# Mutations in a minibinder against a Sphingobacteriaceae PLAT domain-containing protein

A phenylalanine on one of the target's strands presents its ring to two helices of the binder at once. The target is a PLAT domain-containing protein from Sphingobacteriaceae, possibly a single domain of it, and the binder is a 65-residue minibinder. Every structure here is modelled, and every statement about binding is a prediction drawn from the modelled interface rather than a measurement.

Target sequence: MKYGFVVLILALFNTSFSQNLKKTEVKEVTNKAVVEILTRLESHTVYTGKKLTINLFKISNGSGSAHVAGDDEISETYFITVTDSPADENPVFKVCSIGPFYGSKIRAEKDLGDTYILTMEHYNSGKKSIHKIILRLNKILYQ

Starting design: MSSDPRKRTYNLKGRKPSPEQIQRFEEFIKKNDVNDLTLQILAFLMLAFAGEKRAEALVRQFREQ

A model of the two together, with the target as the first chain:
């Protein structure tokens, strides 16, 4: 969908003397990009393994990440934290973001102790792919 | 697959950050001097879902790497 591009172009053309809008825009929160990303948070999943706790956050990249009509795939980005001590005041973390993916879904999880594996299904131009996200305190791999 | 009680999923579609959450986030990134976009997103998520102490720990650990 190209509505995001049209809105951006119109905002640029309208920067001169929409004075009430300019005053409002100047007073808006400076972290608009972060807030906009966070409005697209779709899910939070907590996986509690024997040794590891995984937080998986799924964020839609929005309708601007899709192509024109007839191709309405919207991509997602995942943010992941891995910790061995989620209840401590000072836990150790490993963190990453992965993406973009299209039509992504976590199909399986496997707890191997020091390693936690998520199996993800996603699509690339209609072709299904299945991959593993390998989670350890010291390393995160995508296969 | 898993109906395992050790997997909990929260559906958050259509939810927007509240003005209070945004203010807490802005104060946090200023207090902790967080400038990296990915770290800002992670910090917000930890503030929202795990609390300020764990968000501070996340920032500290990210910087020590």
């Amino acid at each position: 969908m190209k509505y995001g591009f049209v809105v951006l172009i119109l905002a640029l053309f309208n920067t001169s003397f929409s004075q009430n809008l300019k005053k409002t825009e100047v007073k808006e929160v400076t972290n608009k990009a972060v807030v906009e990303i966070l409005t697209r948070l779709e899910s939070h999943t907590v996986y509690t393994g024997k040794k590891l706790t995984i937080n998986l956050f799924k964020i839609s990249n929005g309708s601007g990440s899709a192509h024109v009509a007839g191709d309405d795939e919207i991509s997602e980005t995942y943010f992941i934290t891995v910790t061995d001590s989620p209840a401590d005041e000072n836990p150790v973390f490993k963190v990453c973001s992965i993406g973009p993916f299209y039509g992504s879904k976590i199909r399986a999880e496997k707890d191997l102790g020091d390693t936690y594996i998520l199996t993800m299904e996603h699509y690339n131009s209609g072709k299904k792919s299945i991959h593993k996200i390998i989670l350890r305190l010291n390393k995160i791999l995508y296969q | 697959m898993s109906s395992d009680p050790r997997k909990r999923t929260y559906n958050l579609k259509g939810r927007k950050p509240s003005p209070e959450q945004i203010q807490r986030f802005e104060e946090f990134i200023k207090k902790n001097d967080v400038n990296d976009l990915t770290l800002q997103i992670l910090a917000f998520l930890m503030l929202a879902f795990a609390g300020e102490k764990r968000a501070e720990a996340l920032v500290r650990q990210f910087r020590e790497q």

That phenylalanine is target F93. The binder's strand pairs with the target backbone from E42 to T48, and its helix 1 rests on the target helix at V34 and V35. Helix 2 lies across target I37, L38, L41, F57, F79 and F93, while helix 3 follows the target from P86 to V95. Each mutant is made from, and compared with, the best design so far, called the baseline.

## 1. R8->Y, Y10->F, K13->E, A57->L

Binder R8, Y10 and K13 form backbone hydrogen bonds with target V46, H44 and E42, respectively, and binder A57 sits against target P91 and F93. Under these mutations, predicted binding is far worse, and they are dropped. The mutant cannot be placed reliably. Leucine may crowd the alanine's space, or the new glutamate may repel target E42, but neither effect is isolated.

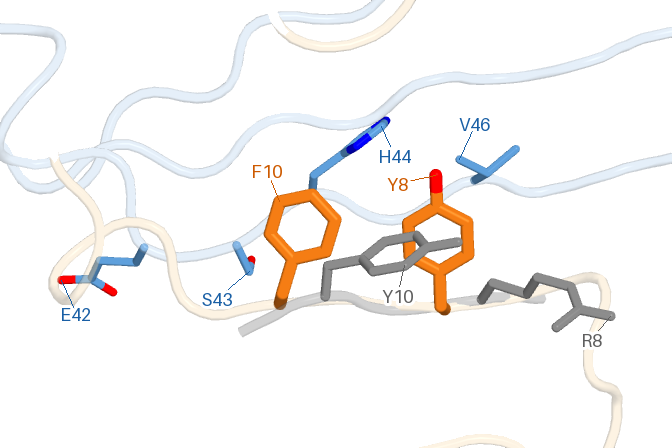
Y10->F and R8->Y are overlaid on the baseline pose beside target E42, H44 and V46, with old side chains gray, new ones orange and target residues blue. Throughout, dashed lines are the polar contacts of just the one model drawn; the discussion ignores those that don't recur across predictions.

## 2. K13->Q, I41->F, K53->T, R54->H

Binder K13 contacts target E42, and binder I41 lies against target I37 and F79. In helix 3, K53 forms a salt bridge with target E89, and R54 hydrogen-bonds to the target backbone at P86 and A87. According to the structural model, these mutations greatly decrease binding, so the baseline stands. No dependable pose emerges. A bulky ring at binder position 41 and the loss of polar contacts are both possible causes.

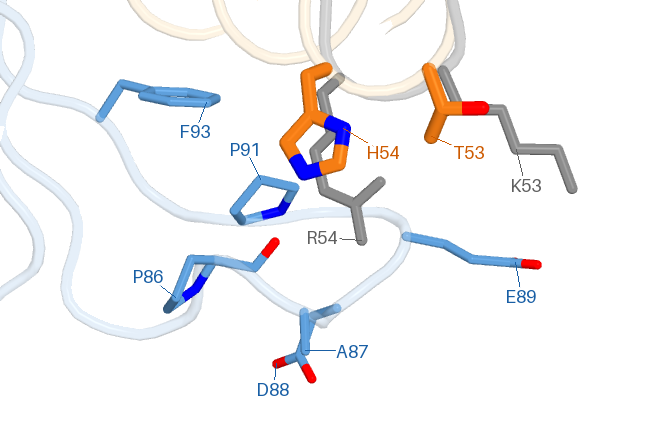
R54->H and K53->T are overlaid on the baseline pose near target P86, A87, E89 and P91.

## 3. L12->I, L37->T, L45->M

Binder L12 rests on target L41 and S43, binder L37 grazes target V34, and binder L45 sits among target L38, L41 and F57. In this binder, the combination sharply reduces predicted binding and is discarded. The model leaves the interface unresolved. Isoleucine and methionine remain hydrophobic, so shape may matter, although the more polar threonine could also contribute.

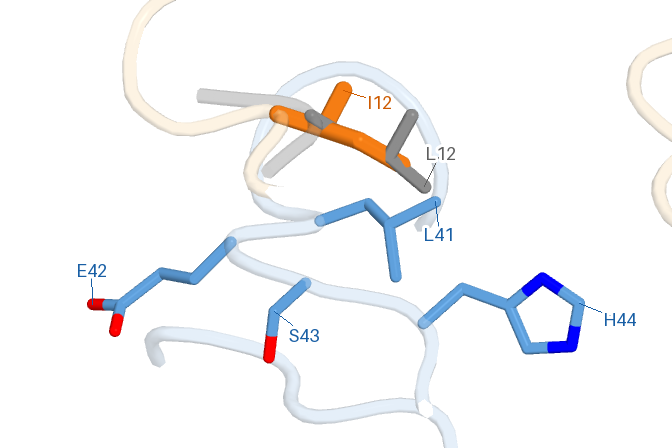
L12->I is shown with target L41, E42, S43 and H44.

## 4. F44->V, L45->V, M46->E, R60->E

Binder F44 touches target L38, binder L45 meets target L38, L41 and F57, and binder M46 lies on target F93. Binder R60 hydrogen-bonds to target N90. Under these mutations, modelled binding is much worse, and none is kept. The pose is uncertain, but shrinking two hydrophobic side chains and adding a charge beside them plausibly spoils the fit to a nonpolar surface.

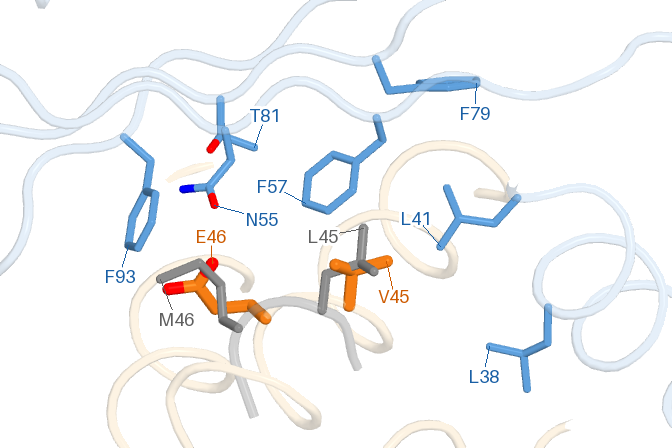
L45->V and M46->E are shown among target L38, L41, F57 and F93.

## 5. K7->L, T9->L, L45->I

Binder K7 lies along target T45 and Y47 and pairs with the charge of target E109. Binder T9 hydrogen-bonds to target T45, and binder L45 contacts target L38, L41 and F57. According to the structural model, this set strongly decreases binding, leaving the starting design as the baseline. No trustworthy contacts can be read. Leucines cannot supply the strand's side-chain polar bonds, and β-branched isoleucine may fit poorly at position 45.

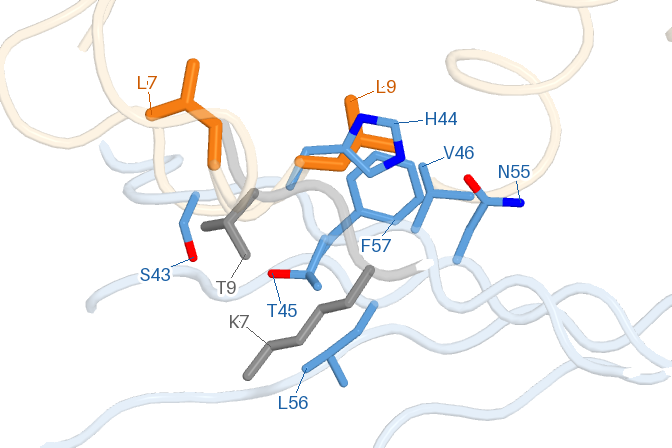
K7->L and T9->L are overlaid on the baseline pose beside target H44, T45 and V46.

## 6. R15->F

Binder R15, in the loop after the strand, only brushes target T39. In this binder, R15->F boosts predicted binding and enters the baseline. The ring settles against target L38 and L41, probably extending the hydrophobic cluster around binder L45. That gain appears to outweigh the loss of packing between binder Q40 and target V34, and between binder F49 and target H44.

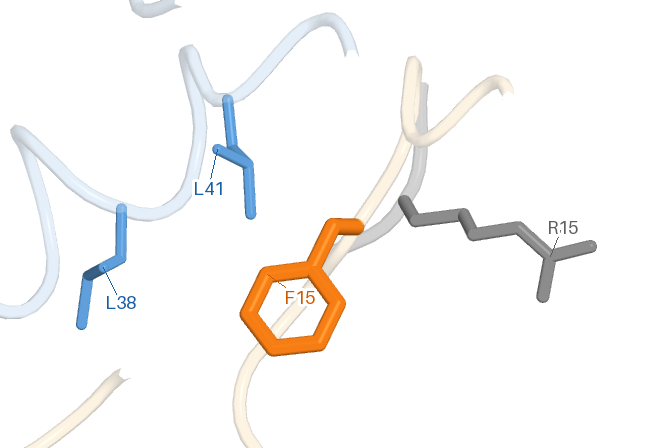
R15->F is shown with target L38 and L41.

## 7. L37->E, T38->I, L42->F

In helix 2 of the baseline, L37 touches target I37, T38 touches target F79, and L42 meets target F79 and V95. Under these mutations, predicted binding is better, and all three are carried forward. Binder F42 spreads over target F79, I80, T81, V95 and C96. Binder I38 keeps the contact with target F79, while binder E37 only skims the target helix. Broader coverage of the sheet by the ring is a plausible reason, though no mutant separates it from the other changes.

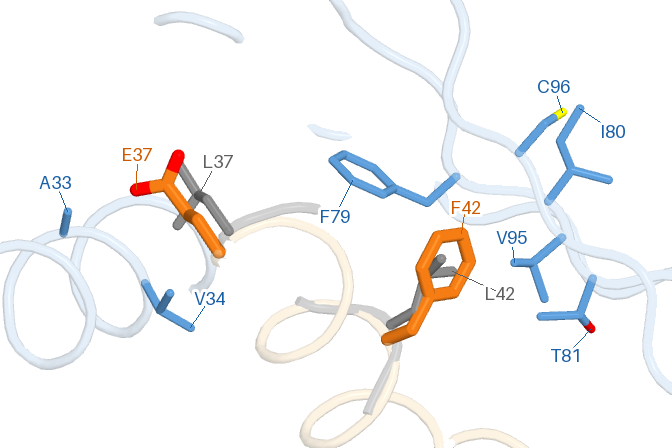
L42->F and L37->E are shown with target A33, V34, F79, T81 and V95.

## 8. R6->W, L45->V, F49->L, Q61->V

Binder R6 pairs through its backbone with target T48. Binder L45 and F49 share target L41 and F57, and binder Q61 hydrogen-bonds to the target backbone at P91 and F93. According to the structural model, these mutations greatly decrease binding, and they are set aside. No convincing placement is found. Smaller residues at binder positions 45 and 49 may leave a cavity, and valine cannot make the glutamine's side-chain hydrogen bonds.

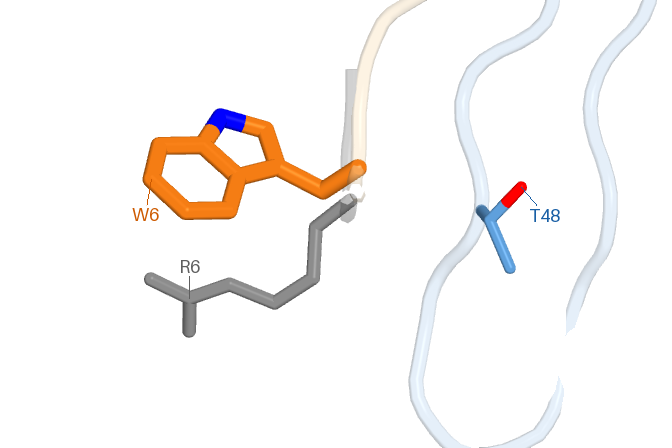
R6->W is shown beside target T48.

## 9. Y10->E

Binder Y10 lies against target H44 and shares a backbone hydrogen bond with it. In this binder, Y10->E does not appreciably alter predicted binding, so the baseline retains tyrosine. Glutamate loses the packing but keeps the hydrogen bond, suggesting that this position contributes mainly through its backbone.

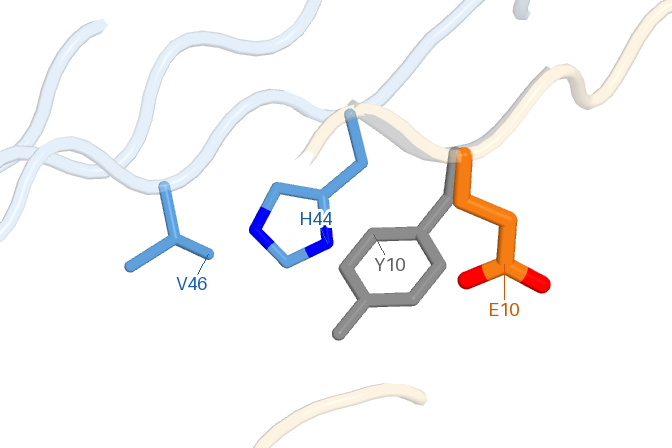
Y10->E is shown with target H44 and V46.

## 10. L45->W

Binder L45 sits where target L38 and L41 meet target F57. Under L45->W, computed binding is far worse, and leucine stays. Tryptophan reaches target L41 and F57 but loses L38, and the pose shifts. Despite some new contacts elsewhere, binder F15 leaves target L41, and binder I22 and I41 leave target V35 and V34. The indole is probably too large for the space and displaces its neighbours.

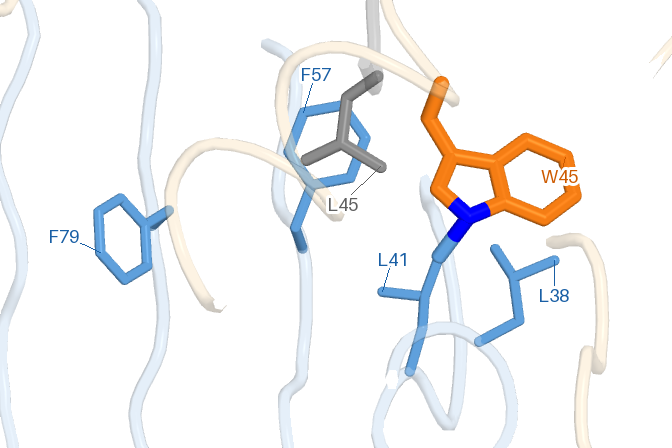
L45->W is shown among target L38, L41, F57 and F79.

## 11. M46->F

In the baseline, binder M46 contacts target F57 and F93. According to the structural model, M46->F decreases binding, and it is not adopted. The ring keeps target F93 and trades F57 for T81, while helix 3 loses contacts with target S85, V92 and F93. A rigid ring may fit less readily than methionine while offering no hydrogen bond to the threonine in return.

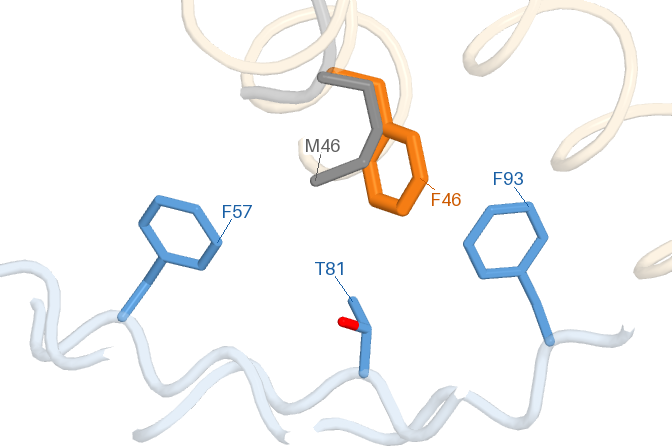
M46->F is shown with target F57, T81 and F93.

## 12. R6->K, Y10->E, R54->M

Binder R6 and Y10 pair with the backbone of target T48 and H44. Binder R54 hydrogen-bonds to the target backbone at S85, P86 and D88 and lies against target P86, P91 and F93. In this binder, the mutations leave predicted binding about the same, and the baseline is unchanged. Both strand hydrogen bonds survive, and binder M54 contacts target A87, P91 and F93. Its nonpolar packing may offset the lost arginine bonds, although other contacts also change, including loss of the salt bridge from binder K7 to target E109.

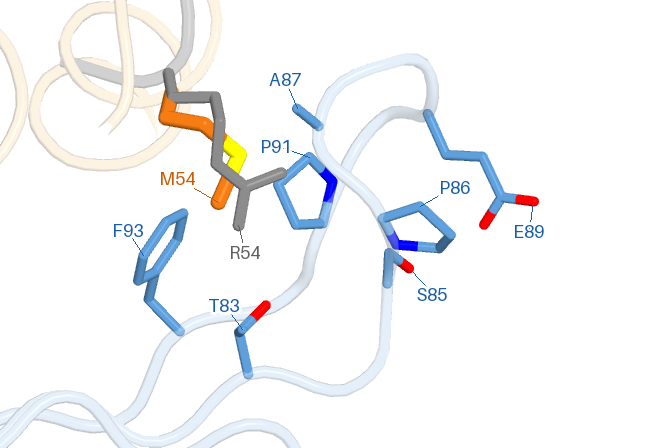
R54->M is shown with target S85, P86, A87, P91 and F93.

## 13. P5->K, I38->S, R54->G

Binder P5 has only a glancing contact with target T48, binder I38 rests on target F79, and binder R54 engages the target between S85 and F93. Under these mutations, predicted binding is worse, and they are dropped. Binder K5 remains marginal, S38 makes no lasting contact, and G54 scarcely reaches target F93. Lost packing at binder position 38, 54 or both is a likely cause, and glycine may also loosen helix 3.

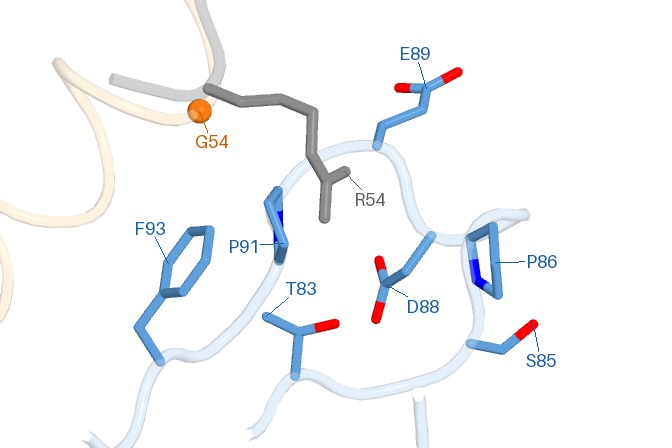
R54->G is shown with target S85, P86, D88, P91 and F93.

## 14. E26->N, N35->K, M46->Y, R54->M

Binder E26 has no persistent target contact, and binder N35 grazes target V26. Binder M46 touches target F57 and F93, while binder R54 bonds to the target loop at S85, P86 and D88. According to the structural model, these mutations increase binding, and all four join the baseline.

Binder N26 hydrogen-bonds to target N31, binder K35 finds no steady partner, and binder M54 lies on target P91 and F93. Binder Y46 contacts target T81 and F93, as phenylalanine did, but also hydrogen-bonds to target N55 and T81. The hydroxyl may therefore make a ring worthwhile here, although the gain belongs to the set as a whole.

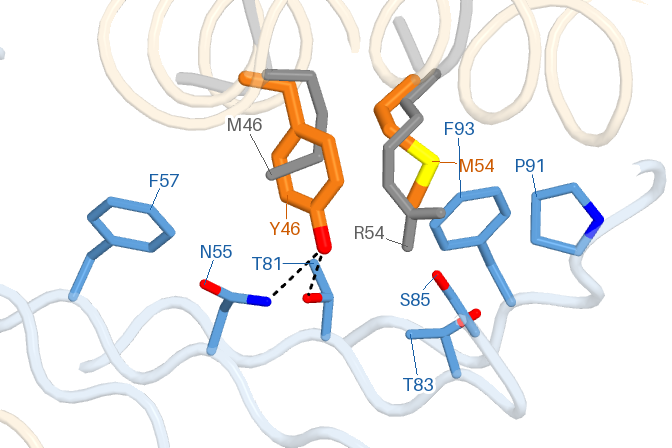
R54->M and M46->Y are shown with target N55, T81, P91 and F93.

## 15. E37->M

Binder E37 lightly touches target A33 and V34. In this binder, E37->M reduces predicted binding, so glutamate remains. Methionine gains packing against target T30 and V34, and the contacts do not explain the decline. The position may simply suit a charged residue exposed to solvent.

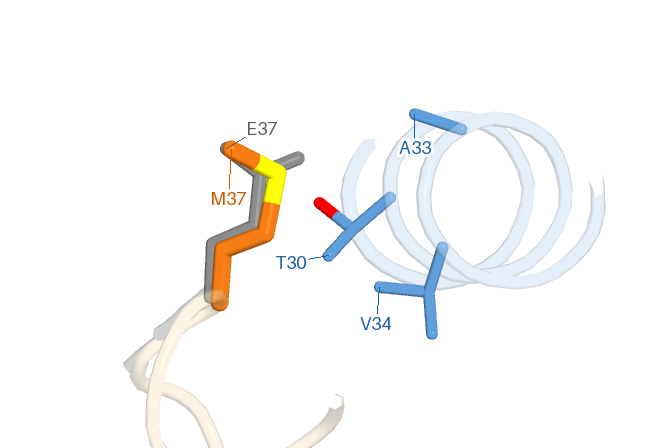
E37->M is shown with target T30, A33 and V34.

## 16. I41->L, F42->Y, L45->I, Y46->F

Binder I41 contacts target V34, I37 and F79, and binder F42 covers the target sheet around F79 and V95. Binder L45 meets target L38, L41 and F57, and binder Y46 bonds to target N55 and T81. Under these mutations, predicted binding is far worse, and none is kept.

The pose shifts. Binder L41 adds target L38 and binder Y42 bonds to the backbone of target C96, but binder I45 retains only target F57 and binder F46 lacks the tyrosine's hydrogen bonds. These losses probably outweigh the gains, though their shares cannot be separated.

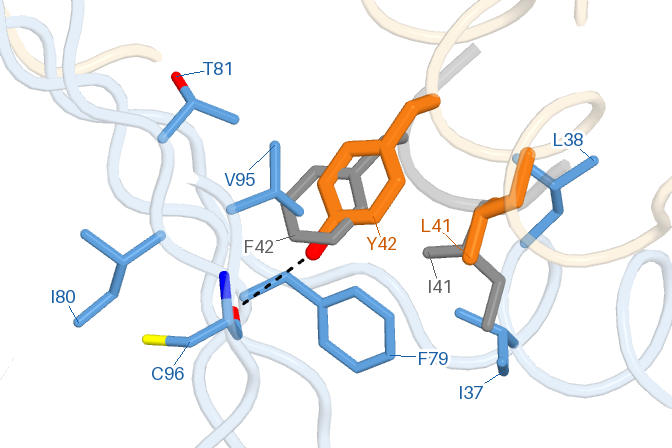
F42->Y and I41->L are shown with target I37, L38, F79, V95 and C96.

## The resulting design

The best design is mutant 14, which carries R15->F, E26->N, N35->K, L37->E, T38->I, L42->F, M46->Y and R54->M. It is predicted to bind far better than the starting design, and its interface is modelled with confidence.

Final design: MSSDPRKRTYNLKGFKPSPEQIQRFNEFIKKNDVKDEILQIFAFLYLAFAGEKMAEALVRQFREQ

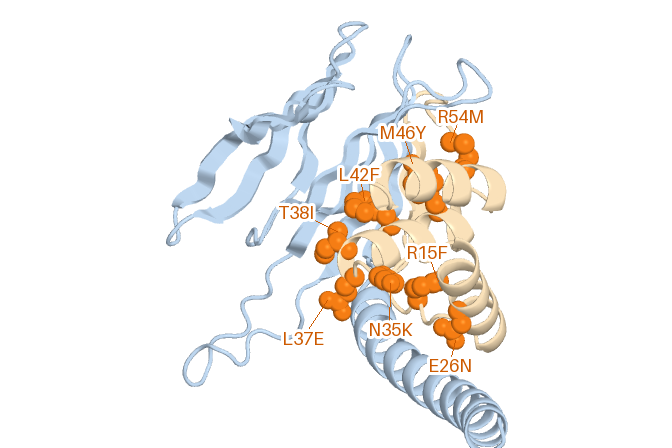
The whole final complex shows the target in pale blue and the binder in pale orange, with side chains that differ from the start as orange spheres.

## What this target wants from a binder

The predictions favor a closely fitted hydrophobic face over target L38, L41, F57, F79 and F93. Leucine is preferred at binder position 45. Every mutant carrying methionine, valine, isoleucine or tryptophan there is predicted to bind far worse, although only tryptophan is tested alone. Phenylalanine at binder position 15, near target L41, is the one individually supported gain. Binder I41, F44 and F49 complete this face, and I38 and F42 are favored as part of a group.

Around that core, the predictions favor a binder strand that preserves backbone pairing with target H44, V46 and T48, with some side-chain freedom at binder positions 6 and 10. With less certainty, they favor tyrosine at binder position 46 to reach target N55 and T81, asparagine at 26 to reach target N31, and a long side chain such as methionine or arginine at 54 to cover target P91 and F93. They disfavor phenylalanine at binder position 46, methionine in place of glutamate at 37, and combinations that shrink the side chains at 38 and 54.